The target is the PTS EIIA type-4 domain-containing protein from Aeromonas.

Target sequence: MEILLISHDGIASGAKKSAELILGPQENLHVIELTAVGGVGGFATKLIQYISSKITTSQNIIIISDLKNGSPYNTAVSYIINNDLADKVSLLTGMNLNMVLETIMLDGDSVTGIELNTVIGTAIDGISMMQPSDYNTAISTGDE

Starting binder sequence: MSELEKKLREVFKKYKKKYPTQDMDYLLEKFIKFMYDFMEKNPNASDLETAEFLFKKGSKISPMLKEILEDLLKQQ

All structures here, and the effect of every sequence change, come from computational prediction rather than measurement.

The first step makes two edits to the binder, Leu27→Phe and Leu65→Lys. Leu27, in the second helix, rests against target Ile22, while Leu65, in the fourth, grazes target Leu23. The modelled interaction gets weaker, and the binder has no reliable placement on the target. A bulky ring may fit poorly, or a charge may be unwelcome beside a hydrophobic residue, but the pair cannot be separated. The starting design remains the parent sequence, the best so far and the base for the next edit.

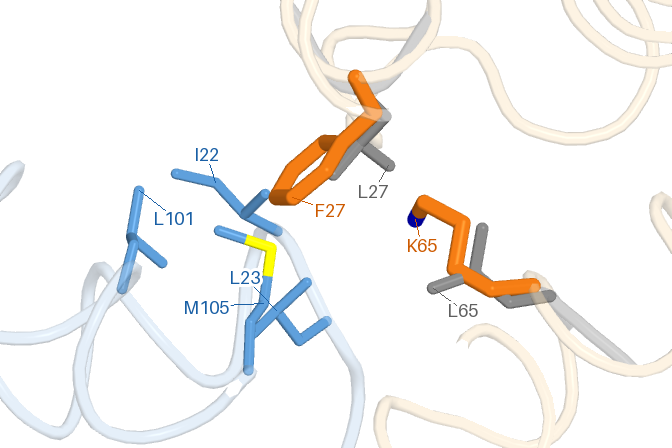
Leu27→Phe and Leu65→Lys near target Ile22, Leu23, Leu101 and Met105, with old side chains gray, new ones orange and target residues blue. Only one of the repeated predictions is pictured each time, with dashes for its possible hydrogen bonds; the text goes by what most predictions agree on, which may be fewer bonds.

Next comes Lys30→Gly, in the binder's second helix. The lysine forms a salt bridge with target Glu102 and lies against target Met105. This edit is predicted to be harmful and is dropped. No dependable complex emerges, probably because glycine offers neither charge nor packing surface and tends to loosen a helix.

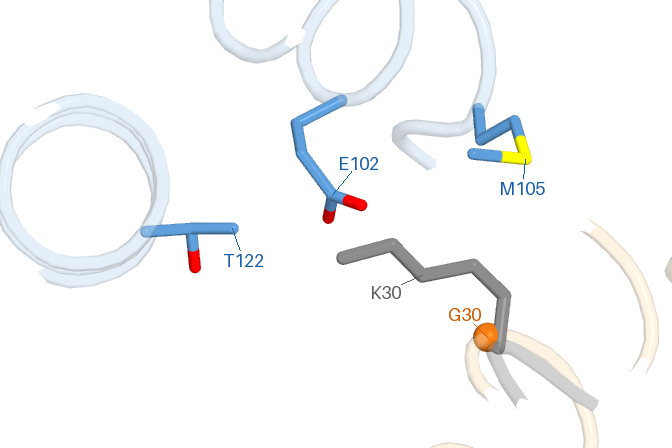
Lys30→Gly beside target Glu102, Met105 and Thr122.

Thr21→His changes a binder loop residue that leans on target Leu21. The variant scores level with the parent sequence and is not kept. Histidine only brushes Leu21, suggesting that close packing here contributes little.

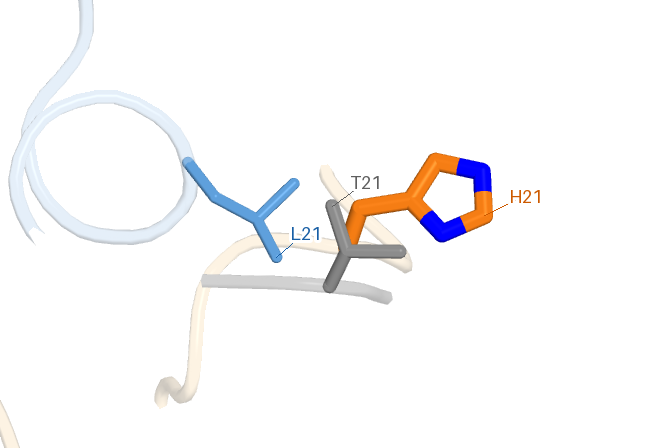
Thr21→His beside target Leu21.

The following step pairs Lys13→Ile with Asp23→Thr. Lys13, in the binder's first helix, has no lasting target contact, and the loop residue Asp23 just reaches target Ile22. The modelled interaction is essentially unchanged, so neither edit is retained. Isoleucine also lacks a steady partner and threonine stays at the fringe of Ile22, leaving little to gain or lose.

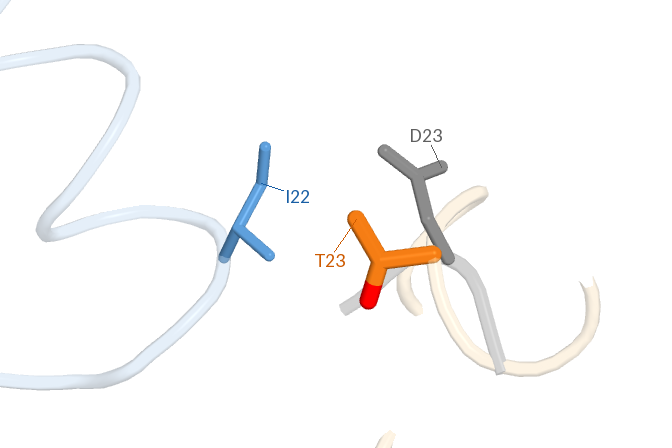
Asp23→Thr beside target Ile22.

Leu27→Met revisits the binder leucine that sits on target Ile22, this time alone. It scores below the parent sequence and is discarded. The model cannot settle on a bound arrangement. Since methionine is also hydrophobic, the likely issue is shape: branched leucine may fill this spot better than a flexible, unbranched chain, or than the ring tried earlier.

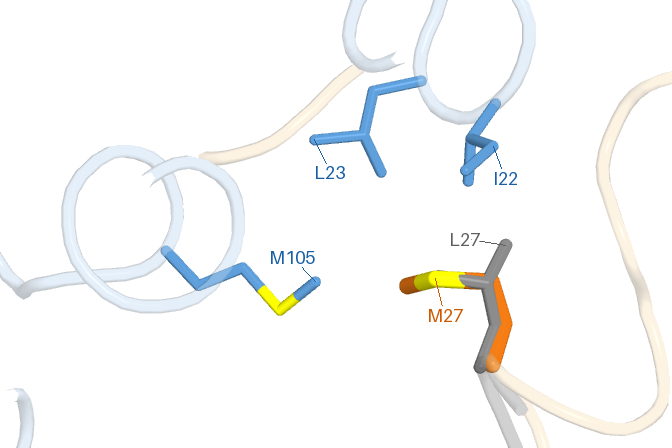
Leu27→Met near target Ile22, Leu23 and Met105.

Phe38→Tyr and Lys60→Arg are tried together. Phe38, in the binder's second helix, has no persistent partner on the target, and Lys60, in the third, lightly touches target Asp109. The pair is predicted to be harmless but no improvement, and the parent sequence stands. Tyr38 makes no steady contact either. Arg60 hydrogen-bonds to the backbone of target Met105 and Leu106 and lies against Asp107, a reminder that extra contacts need not improve a prediction.

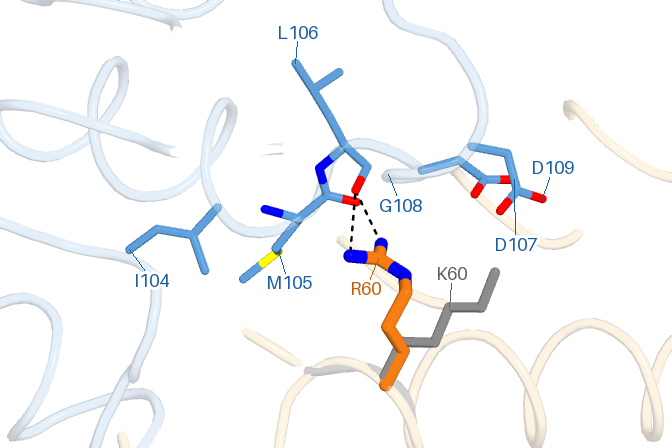
Lys60→Arg beside the target stretch from Ile104 to Asp109.

Met64→Ala shortens a residue in the binder's fourth helix that skims target Ile22. The modelled interaction holds steady, and the edit is set aside. Alanine has no regular target contact, while binder Leu27 picks up packing on target Leu23. The methionine appears dispensable.

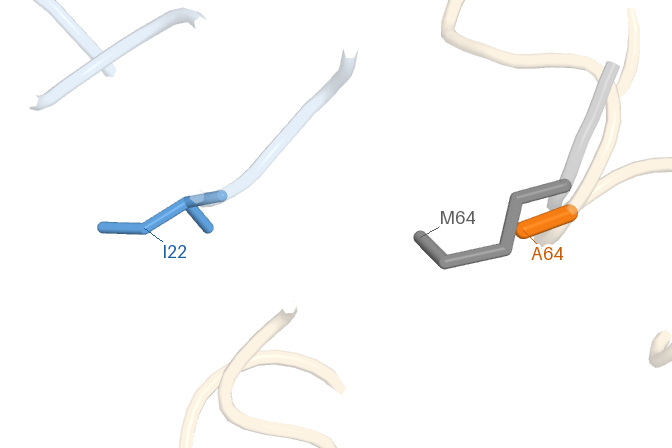
Met64→Ala near target Ile22.

Ser62→Leu alters the loop between the binder's third and fourth helices, where serine makes glancing contact with target Leu23. The prediction is that this is harmful, so serine stays. With no trustworthy bound structure the cause is uncertain, but a tight turn may need a small polar residue, even next to a hydrophobic surface.

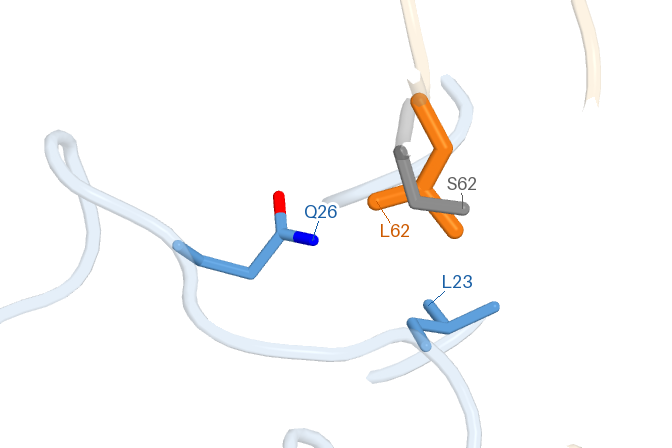
Ser62→Leu near target Leu23 and Gln26.

Asp23→Gln returns to the binder loop position at the edge of target Ile22. It scores about the same as the parent sequence and is not adopted. Glutamine now packs against Ile22, and binder Leu27 reaches target Leu23. With aspartate, threonine and glutamine faring alike, the position looks permissive.

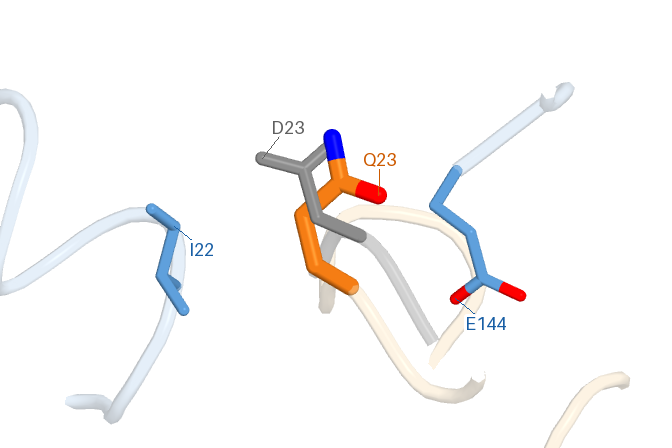
Asp23→Gln with target Ile22 and Glu144.

Lys30→Arg replaces the binder lysine that pairs with target Glu102 and packs on Met105. The modelled interaction gets stronger, and this variant becomes the parent sequence. Arginine keeps the salt bridge and adds a hydrogen bond to target Thr122. Nearby, binder Tyr26 gains a hydrogen bond to target Asn98, and binder Leu27 packs on target Leu23. Arginine's broad guanidinium group can serve several partners at once, which plausibly explains its advantage over lysine.

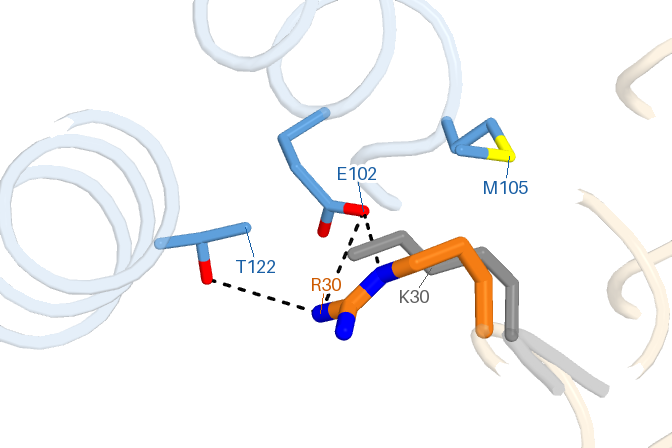
Lys30→Arg beside target Glu102, Met105 and Thr122.

Phe31→Val affects the next residue along the binder's helix, whose ring only grazes target Met105. The result scores below the parent sequence, and Phe31 is retained. The binder's placement becomes unreliable, which so light a contact hardly explains. The ring may support the binder's own core, and valine is also a poor helix former.

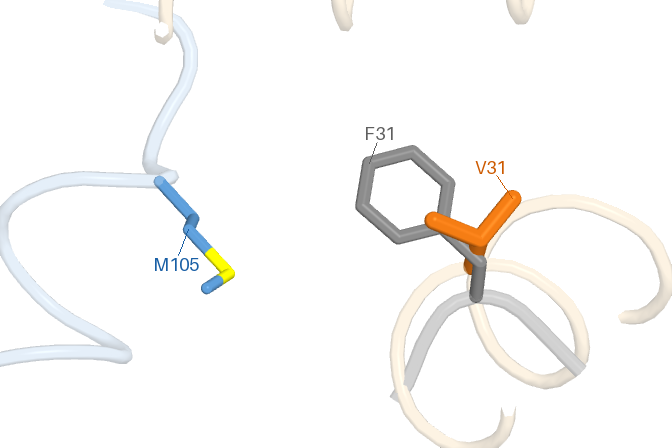
Phe31→Val near target Met105.

Arg30→Ile exchanges the binder residue that engages target Glu102 and Thr122. The modelled interaction gets far weaker, and the edit is rejected. No convincing complex is found. Isoleucine can form neither the salt bridge nor the side-chain hydrogen bond, and all four residues tried here fit the idea that this site needs a long, positively charged side chain.

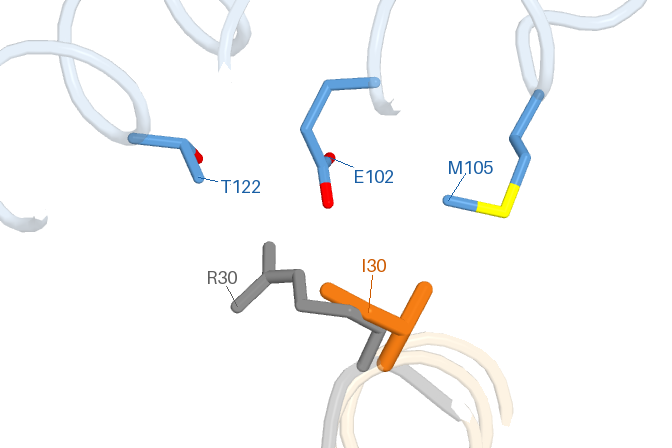
Arg30→Ile beside target Glu102, Met105 and Thr122.

Ile61→Trp falls in the binder's third helix. The isoleucine nestles against target Leu23 and Met105, and its backbone hydrogen-bonds to target Gln26. This edit is predicted to be very harmful and goes no further. The model gives no secure docking arrangement, most likely because tryptophan's double ring is too large for the space.

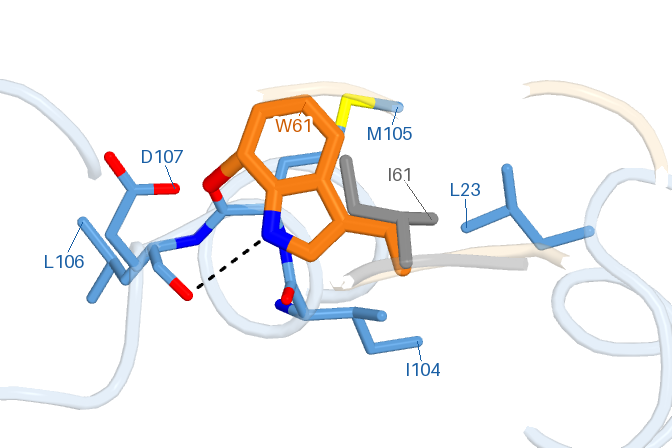
Ile61→Trp near target Leu23 and Ile104 through Asp107.

Another step combines Lys60→Arg with Ile61→Val. In the current parent sequence, Lys60 forms salt bridges with target Asp107 and Asp109, and Ile61 contacts target Leu23, Met105 and Gln26. The pair scores above the parent sequence, and both edits are carried forward. Arg60 trades the salt bridges for packing on Asp107 and hydrogen bonds to the backbone of target Met105 and Leu106. Val61 preserves the isoleucine's contacts, and binder Phe34 gains packing on target Glu102. The smaller valine may let the helix seat more closely. Still, Lys60→Arg was previously tried with a different partner and background, so neither edit can claim the gain alone.

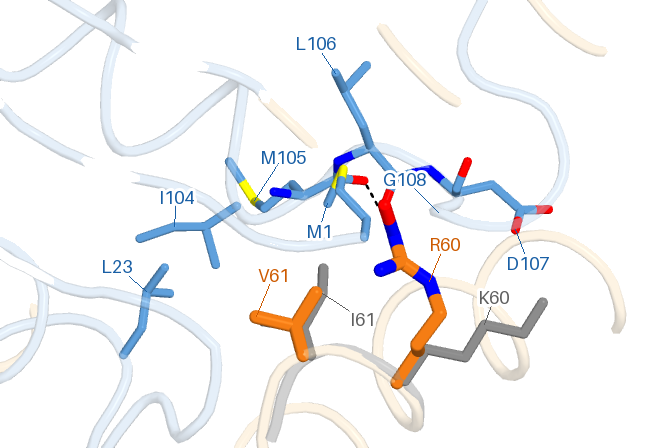
Lys60→Arg and Ile61→Val near target Leu23 and Ile104 through Gly108.

Gln22→Asn shortens a binder loop residue that, in this parent sequence, simply packs on target Ile22. The edit is predicted to be helpful and joins the parent sequence. Asparagine keeps the packing and hydrogen-bonds to the backbone of target Leu21 and Ile22. Binder Thr21 regains its packing on target Leu21, although binder Arg60 loses its bond to target Leu106. Being one carbon shorter, asparagine probably holds its amide at a better distance from the target backbone.

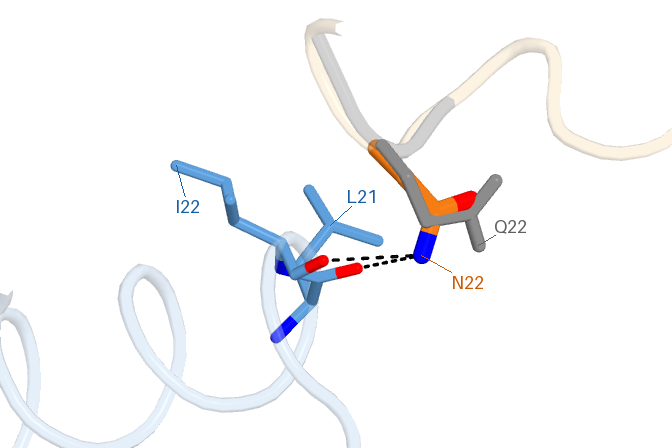
Gln22→Asn beside target Leu21 and Ile22.

Asn22→Gly and Asp23→Tyr then change the same binder loop. Asn22 supplies those two backbone-directed hydrogen bonds, and both residues lie against target Ile22. The modelled interaction gets weaker, so both edits are dropped. Glycine has no stable target contact, while tyrosine packs on target Leu21 and Ile22. Binder Arg60 gains bonds to the target backbone, but binder Arg30 and Val61 lose packing on target Met105 and Leu23, respectively. Losing the asparagine's amide is a plausible cause, though tyrosine may contribute.

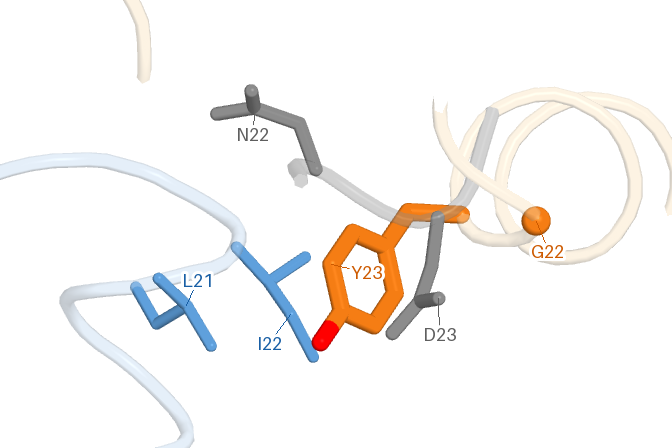
Asn22→Gly and Asp23→Tyr beside target Leu21 and Ile22.

Phe34→Tyr and Leu65→Phe arrive together. Phe34, in the binder's second helix, covers target Glu102 and Met105, and Leu65 has only a light touch on target Leu23. This combination scores above the parent sequence and replaces it. Tyr34 retains the packing and adds a hydrogen bond to Glu102, while Phe65 settles against Leu23 and Met105. Binder Phe31 and Lys57 now pack on Met105 too, and binder Ser62 bonds to the backbone of Leu23. Binder Asp23 and Arg30 lose packing on target Ile22 and Met105, respectively. The added hydroxyl and the fuller hydrophobic cover could each help, and their shares are unknown.

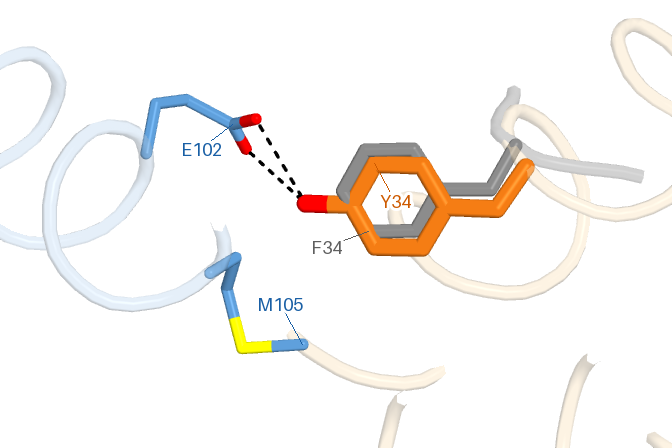
Phe34→Tyr beside target Glu102 and Met105.

Val61→Glu is paired with Phe65→Leu. Both old binder residues pack on target Leu23 and Met105, and Val61 also contacts target Ile104 and, through its backbone, Gln26. The pair is predicted to be harmful and is not kept. Glu61 holds on to Gln26 and Ile104 but loses Leu23 and Met105, which Leu65 barely reaches. Binder Tyr34 also slips off Met105, while binder Asp23 regains target Ile22. A charge on this hydrophobic patch and a smaller residue beside it probably loosen the packing, though neither edit is isolated.

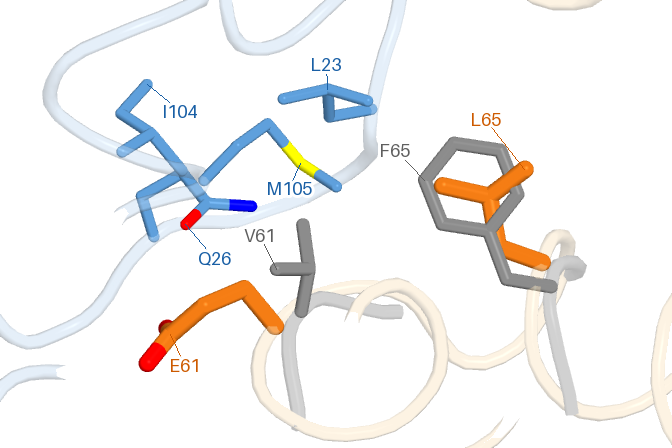
Val61→Glu and Phe65→Leu near target Leu23, Gln26, Ile104 and Met105.

The best design overall carries Gln22→Asn, Lys30→Arg, Phe34→Tyr, Lys60→Arg, Ile61→Val and Leu65→Phe. It scores far above the starting design, and its interface is predicted with confidence.

Final binder sequence: MSELEKKLREVFKKYKKKYPTNDMDYLLERFIKYMYDFMEKNPNASDLETAEFLFKKGSRVSPMFKEILEDLLKQQ

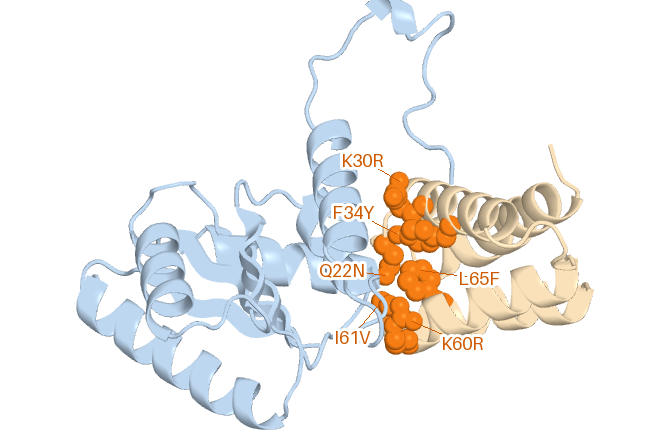
The whole final complex, with the target pale blue, the binder pale orange and side chains that differ from the start shown as orange spheres.

The predictions favor a binder that closely covers the hydrophobic patch formed by target Ile22, Leu23, Ile104 and Met105. That means leucine at binder position 27, a compact branched residue such as valine at 61, and aromatic rings at 31, 34 and 65. Around the patch, they favor well-placed polar groups: binder Arg30 and Tyr34 for target Glu102, binder Tyr26 for target Asn98, and binder Asn22 for the backbone of target Leu21 and Ile22. Binder Ser62 and Lys57 bond to the backbone of target Leu23 and Met105, and binder Arg60 rests on target Asp107. The support for Tyr34, Arg60, Val61 and Phe65 comes from paired edits, and Tyr26 and Lys57 were never varied.

In the binder, the predictions argue against removing the positive charge at 30, placing methionine at 27, shrinking Phe31, or crowding 61 and 62 with larger side chains. Less certainly, they disfavor glycine at 22, phenylalanine at 27 and charges at 61 or 65. Binder positions 13, 21, 23, 38 and 64 appear to leave more freedom.